# Design review: a minibinder for a Roizmanbacteria glucosamidase-like protein

The binder covers a patch of the target where isoleucines and a leucine from two helical segments lie side by side, bordered by lysines and by a loop carrying a glutamate. The target is a mannosyl-glycoprotein endo-beta-N-acetylglucosamidase-like domain-containing protein from Candidatus Roizmanbacteria.

Target sequence: MKKTITSSLFISILLFLPSFFPSMAYAQKTAENSAELINYQVQENSTIRFIKTKIVIKKVLDKYNSPLANSAETFTSTCIALDFDCYLLPAIAGLESSFGLYVYSNSNNPFGWGRGHTLFPNWSIAIKTVGKKLKEDYIDKGANSIEKIAPIYAESPTWALRVSYFRQIFEKEETNINFILTEKGVKL

The binder is an 86-residue minibinder that faces this patch mainly with helices 3 and 5.

Starting design: SEEKAQAALDAIQSGDPNVDFSEQADVLIENGYTARDIYKFLLVALIITKHPIIRRKLIAAMKKLAKEAGLEGVFERAIARWRAAQ

The predicted pose of the binder on its target:
């Protein structure tokens, strides 16, 4: 039987831990050390940054007719609370399930956990659970880029390149939105 | 209050064509938001919506706010950039 690009292995460790919230000041320092996975903390109103990130995610996901478009706030709050790249989880969902369009029936698992068979109660819990696992078991242990996560998370040698492709879609949309939001004069 | 401010922000982002965006902007002003911040909230809503009635109402509310706050140049440049991106 032909193998598709392998979803990452399961880990159905359910949590639950009490909520974990690193401080924003600490998060700002770590962002300088890993450009691909850490949000840049520019001097911007935090409410505007939150809403901008949310609409980037929603606008891309709407373009793909993704059922995850309605979870854009959850993606955003998760990455900010855990202090990692806000486009990482959406990009993984892009690769693993075409942004949640193709999931194991009723699993709510857009990330390929357990070869797609891990069940979550809803999209929100899937996002929070996988985000927490990526933070605690990968990023905090030094796997703080897509290239460093890839050999741990997936078997496919092309996983990092393909996740990075999807991530760039969000980054391009952010650039387009930043152009509209700038207060500087119009360039010719 | 924070509850009133959050309700106004949610209404602006709701996709409901019946929202009075100038009224929501007034609620935000009364709750400590600057005209510049409110203008950006309206502009973000304009970027995301595809509903032609909502677009027209947002542009009208942004124009009114910009006139009242001395942001007409900022508004005109932002609309030009938004239209170019369509």
């Amino acid at each position: 039987m032909k193998k598709t690009i392998t979803s990452s292995l399961f880990i159905s460790i359910l949590l639950f831990l009490p909520s974990f919230f690193p401080s924003m000041a600490y998060a700002q320092k770590t962002a300088e050390n890993s450009a691909e996975l850490i949000n840049y903390q520019v001097q911007e109103n935090s409410t505007i940054r939150f809403i901008k990130t949310k609409i980037v995610i929603k606008k891309v996901l709407d373009k793909y007719n993704s059922p995850l478009a309605n979870s854009a706030e959850t993606f955003t709050s998760t990455c900010i609370a855990l202090d990692f790249d806000c486009y990482l989880l959406p990009a993984i969902a892009g690769l693993e399930s075409s942004f949640g369009l193709y999931v194991y029936s009723n699993s709510n698992n857009p990330f390929g956990w357990g070869r797609g068979h891990t069940l979550f109660p809803n999209w929100s819990i899937a996002i929070k659970t996988v985000g927490k696992k990526l933070k605690e078991d990968y990023i905090d242990k030094g796997a703080n880029s897509i290239e460093k996560i890839a050999p741990i998370y997936a078997e496919s040698p092309t996983w990092a390149l393909r996740v990075s492709y999807f991530r760039q879609i969000f980054e391009k949309e952010e650039t387009n939105i930043n152009f509209i939001l700038t207060e500087k004069g119009v360039k010719l | 209050s924070e509850e009133k401010a959050q309700a106004a922000l949610d209404a602006i982002q709701s996709g409901d064509p019946n929202v009075d965006f100038s009224e929501q902007a007034d609620v935000l002003i009364e709750n400590g938001y600057t005209a510049r911040d409110i203008y950006k909230f309206l502009l973000v809503a304009l970027i995301i919506t595809k509903h032609p009635i909502i677009r027209r109402k947002l542009i009208a509310a942004m124009k009114k706010l910009a006139k009242e706050a001395g942001l007409e140049g900022v508004f005109e440049r932002a609309i030009a950039r938004w239209r170019a991106a369509q």

Every structure here is predicted, and each effect comes from comparing computed interfaces, with nothing measured.

## Round 1: R77L

Introducing R77L into helix 5 of the starting design greatly decreases its predicted affinity. The arginine hydrogen bonds to the backbone of target E183 and K184 and rests against G185. With leucine, the binder cannot be placed reliably, so its new contacts are unknown. A branched hydrocarbon probably suits this polar loop poorly, and R77 stays.

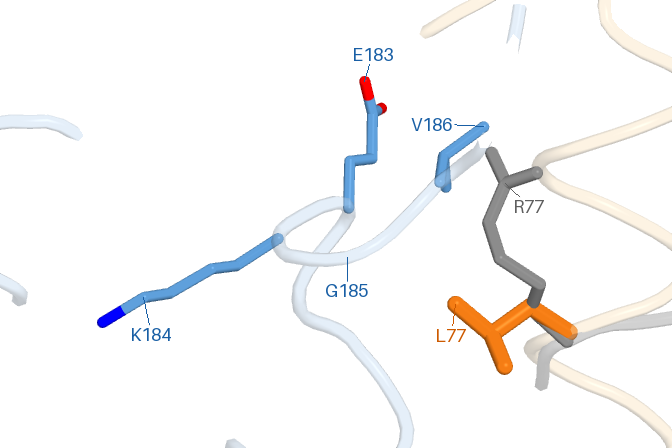
R77L beside target E183, K184, G185 and V186, with the old side chain in gray, the new one in orange and the target's residues in blue. Throughout, dashed lines are the polar contacts of just the one model drawn; the text goes by what most predictions agree on, which may be fewer bonds.

## Round 2: V74Y

V74Y, also in helix 5, is predicted to make the binder more potent than the starting design. Valine only leans on target E183. Tyrosine keeps that contact, reaches target L181 and hydrogen bonds to its backbone, so the gain plausibly comes from a longer side chain with a polar tip. The substitution is carried forward.

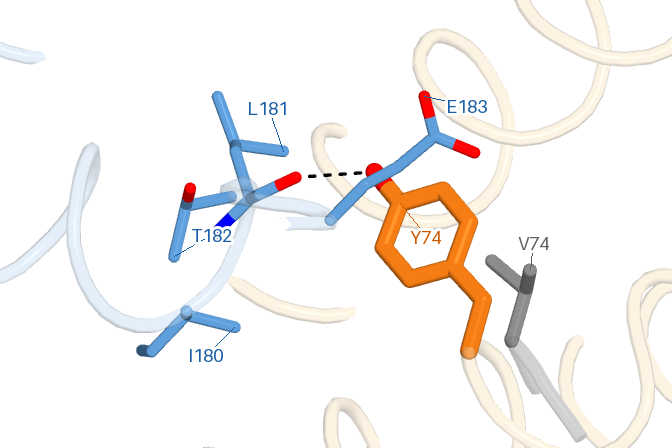
V74Y with target I180, L181, T182 and E183.

## Round 3: Y74F

For Y74F, computed affinity is far lower than for the best design so far. Without its hydroxyl, the ring loses the hydrogen bond and its packing against target L181, and lies against target E183, V186 and L188. The salt bridge from binder R36 to target E183 gives way to one from binder R77. The hydroxyl appears to hold the ring in place, and Y74 stays.

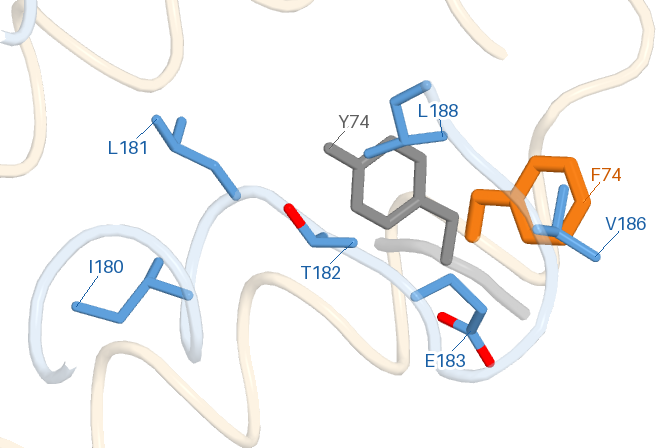
Y74F among target residues including L181, E183, V186 and L188.

## Round 4: A78S

In the A78S variant, predicted recognition of the target is better. Alanine and serine alike only graze target I180 from helix 5, so local contacts do not explain the gain. Elsewhere, binder K40 gains a salt bridge with target E183, which may contribute. A78S joins V74Y in the best design so far.

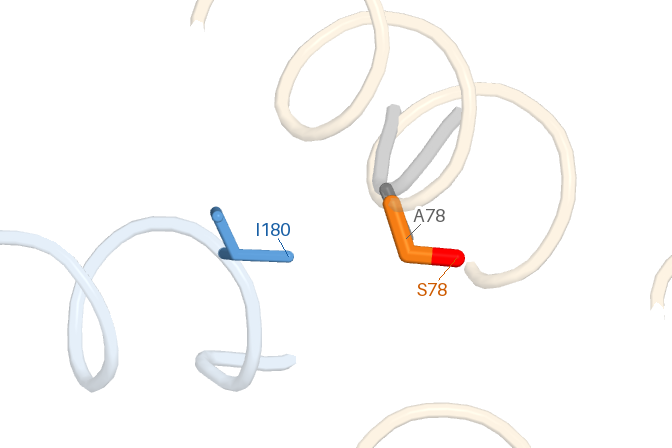
A78S next to target I180.

## Round 5: Y74E

Introducing Y74E sharply decreases modelled affinity. Glutamate gives up the tyrosine's hold on target L181 and brings a negative charge close to target E183, where repulsion is likely. The binder shifts, losing helix 3 contacts with target I55 and K58 and the hydrogen bond from its R77 to the target E183 backbone. Tyrosine is retained.

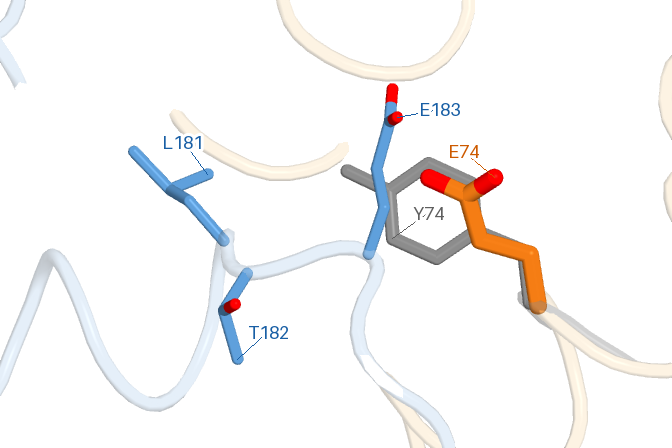
Y74E with target L181, T182 and E183.

## Round 6: Y74T

Y74T is expected to leave the binder much less potent than the best design so far. Threonine has a hydroxyl but makes no lasting contact with the target, and binder R81 loses its hydrogen bond to the target K184 backbone. A hydroxyl seems useful here only if it can reach target L181. The substitution is dropped.

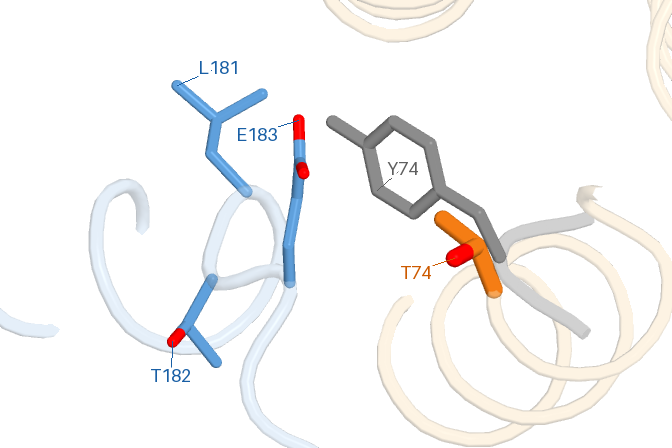
Y74T with target L181, T182 and E183.

## Round 7: Y74N

For Y74N, predicted affinity is far lower than with tyrosine. Asparagine merely brushes target E183, and binder I48 loses contact with target K59. The amide can donate hydrogen bonds, but it apparently lacks the reach and broad face that let tyrosine engage target L181. Y74 stays.

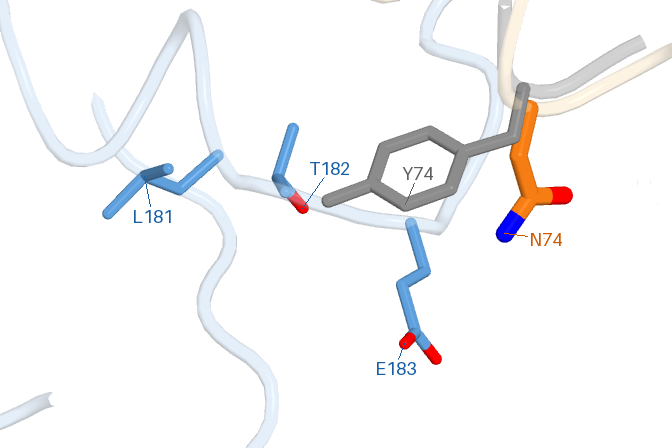
Y74N with target L181, T182 and E183.

## Round 8: A85L

In the A85L variant, modelled recognition is essentially intact. Alanine, near the end of helix 5, scarcely meets target I180. Leucine settles against target N176, F179 and I180, and binder W82 also gains contact with target I180. The added packing brings no evident benefit, which the contacts do not explain, and A85 is kept.

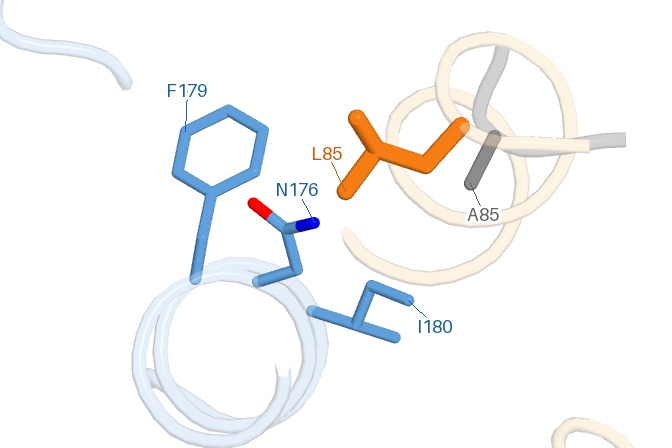
A85L with target N176, F179 and I180.

## Round 9: L43F

Introducing L43F into helix 3 decreases predicted affinity. Both side chains sit against target I180 and L181, but binder F41 loses target I51, and binder I47 loses target I55 and K59. New contacts from binder L9 and Q13 do not make up the difference. The larger ring may disturb how helix 3 lies on the target, and L43 stays.

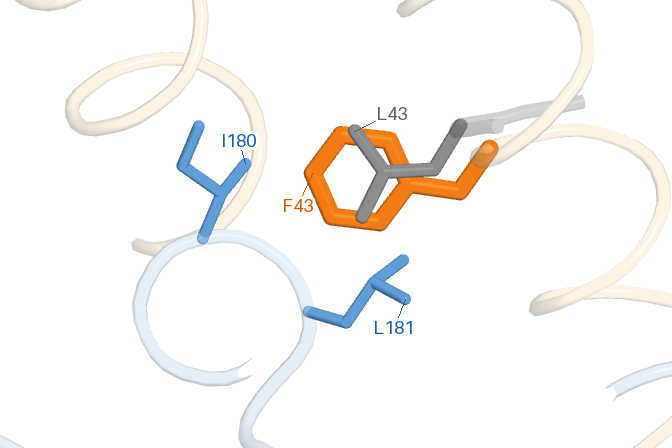
L43F with target I180 and L181.

## Round 10: V44L

V44L is predicted to render the binder more potent than the best design so far. From helix 3, valine contacts target I51, I55 and L181. Leucine keeps these and adds target K52, although binder I47 loses target I55. The longer aliphatic side chain probably fills this hydrophobic stretch more fully. V44L is carried forward with V74Y and A78S.

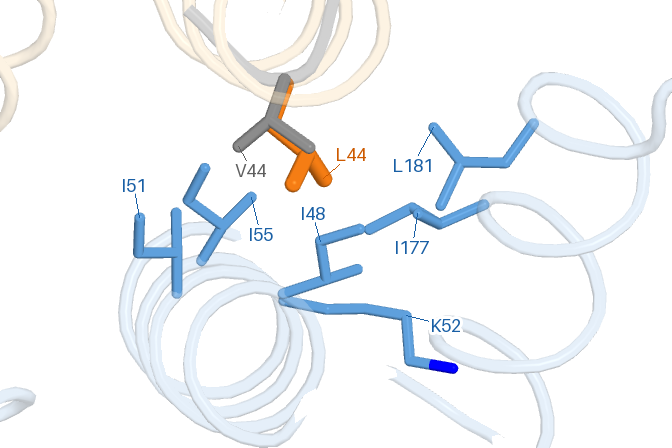
V44L among target I48, I51, K52, I55, I177 and L181.

## Round 11: R81Y

For R81Y, computed affinity is similar to that of the best design so far. The helix 5 arginine lies across target F179 and I180 and hydrogen bonds to the backbone of T182 and K184. Tyrosine keeps that packing, adds target L188 and bonds to the target V186 backbone instead. The exchange looks roughly even, and R81 is retained.

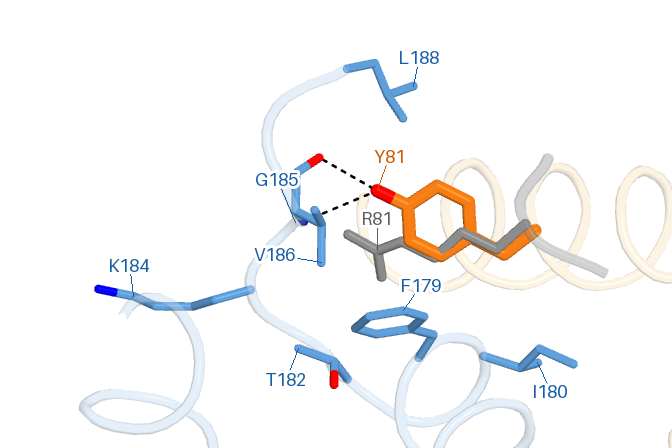
R81Y among target residues including F179, I180, T182, K184, V186 and L188.

## Round 12: D37E

In the D37E variant, predicted recognition is about the same. At this helix 3 position, either acid hydrogen bonds to target N45 and touches target I48, though glutamate no longer packs against the asparagine. The site seems to accommodate the extra methylene without profiting from it, so D37 stays.

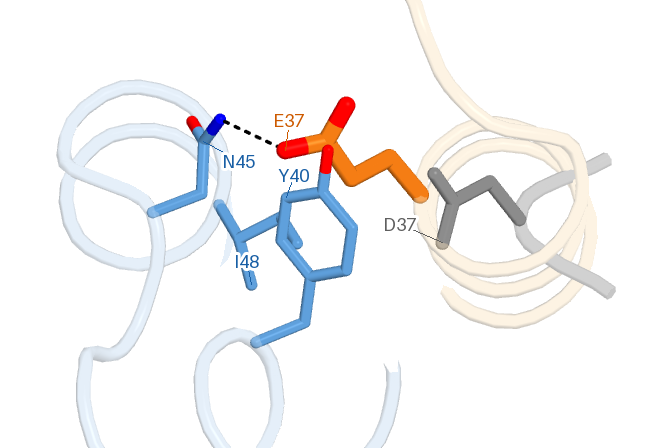
D37E with target Y40, N45 and I48.

## Round 13: Y33Q

Introducing Y33Q into a binder loop leaves modelled affinity about unchanged. Tyrosine only skims target T47, and glutamine only skims target N45. The position is probably too peripheral for this substitution to matter, and Y33 is kept.

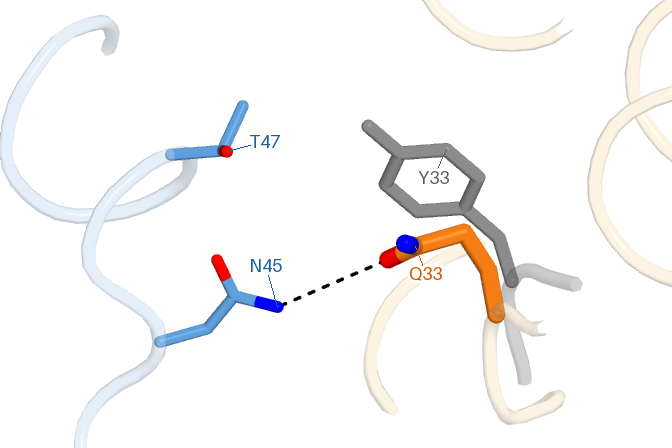
Y33Q with target N45 and T47.

## Round 14: I47S

I47S is expected to leave the binder about as potent as the best design so far. The helix 3 isoleucine rests against target K59, I177 and I180. Serine loses that packing, but its backbone hydrogen bonds to target K59, and binder K40 gains packing against target E183. These changes may offset one another. The isoleucine stays.

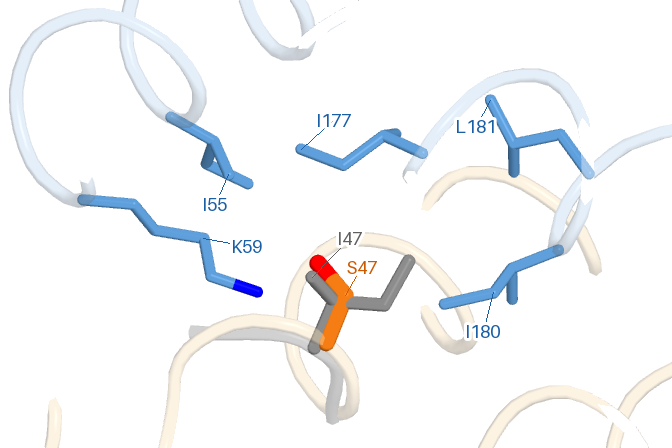
I47S with target I55, K59, I177, I180 and L181.

## Round 15: R77K

For R77K, predicted affinity is similar to that with arginine. Lysine gives up the backbone hydrogen bonds to target E183 and K184 and lies against target V186, which binder Y74 now also touches. Set beside R77L, this suggests that a long, positively charged side chain matters more than those particular bonds. R77 is retained.

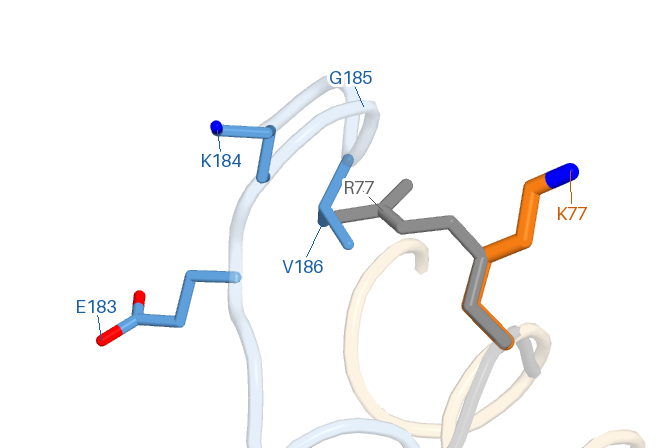
R77K with target E183, K184, G185 and V186.

## Round 16: R81N

In the R81N variant, computed recognition holds at about the same level. Asparagine still contacts target F179 and I180 but lacks the arginine's hydrogen bonds to the target loop. All three residues tried here share that packing, so the bonds appear dispensable. R81 stays.

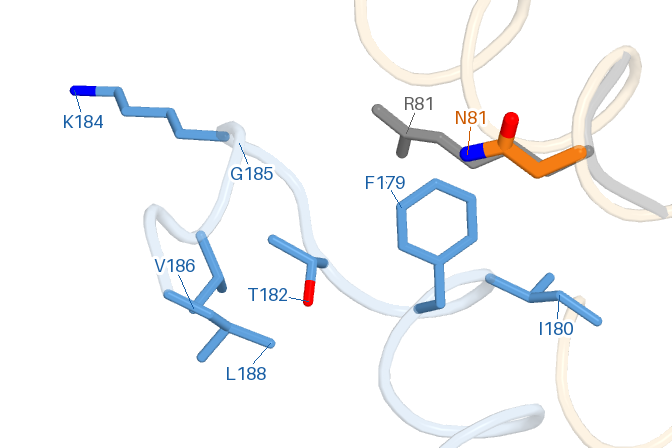
R81N among target residues including F179, I180, T182 and K184.

## Round 17: L43Y

Introducing L43Y greatly decreases predicted affinity. Tyrosine keeps the leucine's contacts with target I180 and L181 and adds a hydrogen bond to the I180 backbone. Binder L9 gains target T47, while binder I47 loses target I177. As with phenylalanine, an aromatic ring may be too bulky here, though the contacts do not explain the size of the loss. L43 is kept.

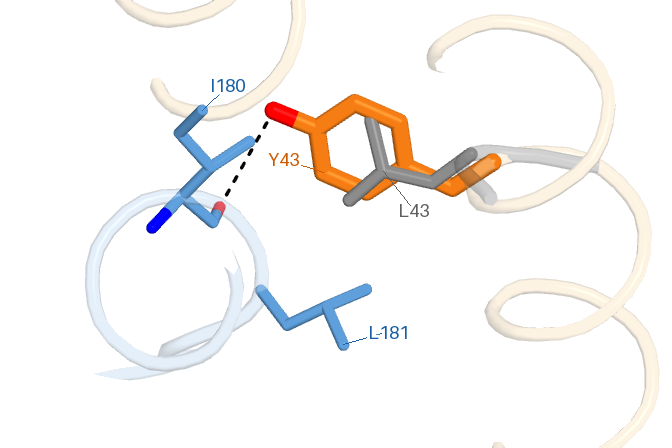
L43Y with target I180 and L181.

## The best design and what the target favors

The best design overall carries V44L, V74Y and A78S. It ranks far above the starting design, and its interface is predicted with confidence.

Final design: SEEKAQAALDAIQSGDPNVDFSEQADVLIENGYTARDIYKFLLLALIITKHPIIRRKLIAAMKKLAKEAGLEGYFERSIARWRAAQ

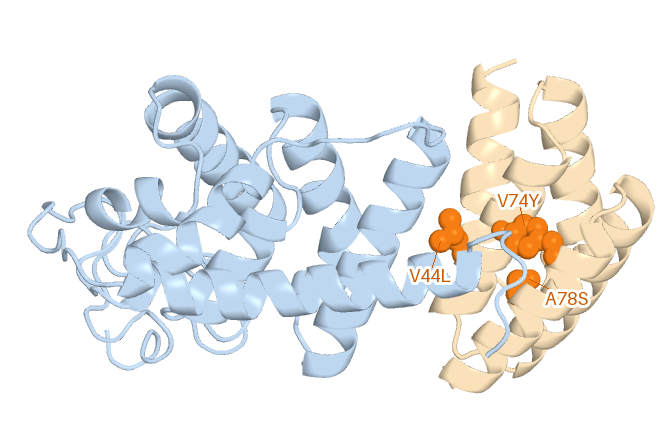
The whole final complex, with the target in pale blue, the binder in pale orange and the side chains changed by V44L, V74Y and A78S as orange spheres.

The predictions favor aliphatic side chains on helix 3 against the target's I51, I55, I180 and L181. Leucine is preferred to valine at binder position 44 and to either aromatic residue tried at 43. Binder F41 and I48 extend this hydrophobic face, and binder R36 and K40 form salt bridges with target E183, though none of these four is tested by substitution.

On helix 5, the predictions favor tyrosine at 74, whose hydroxyl reaches the target L181 backbone, and arginine or lysine at 77, beside the target loop. Serine is preferred to alanine at 78 for reasons that remain unclear. Binder positions 33, 37, 47, 81 and 85 tolerate the substitutions tried, each on its own.

The choices predicted to weaken binding are an aromatic ring at binder position 43, leucine at 77, and a short, acidic or hydroxyl-free side chain at 74. An added contact or hydrogen bond is no guarantee of better predicted binding, so each is worth weighing against what the rest of the interface loses.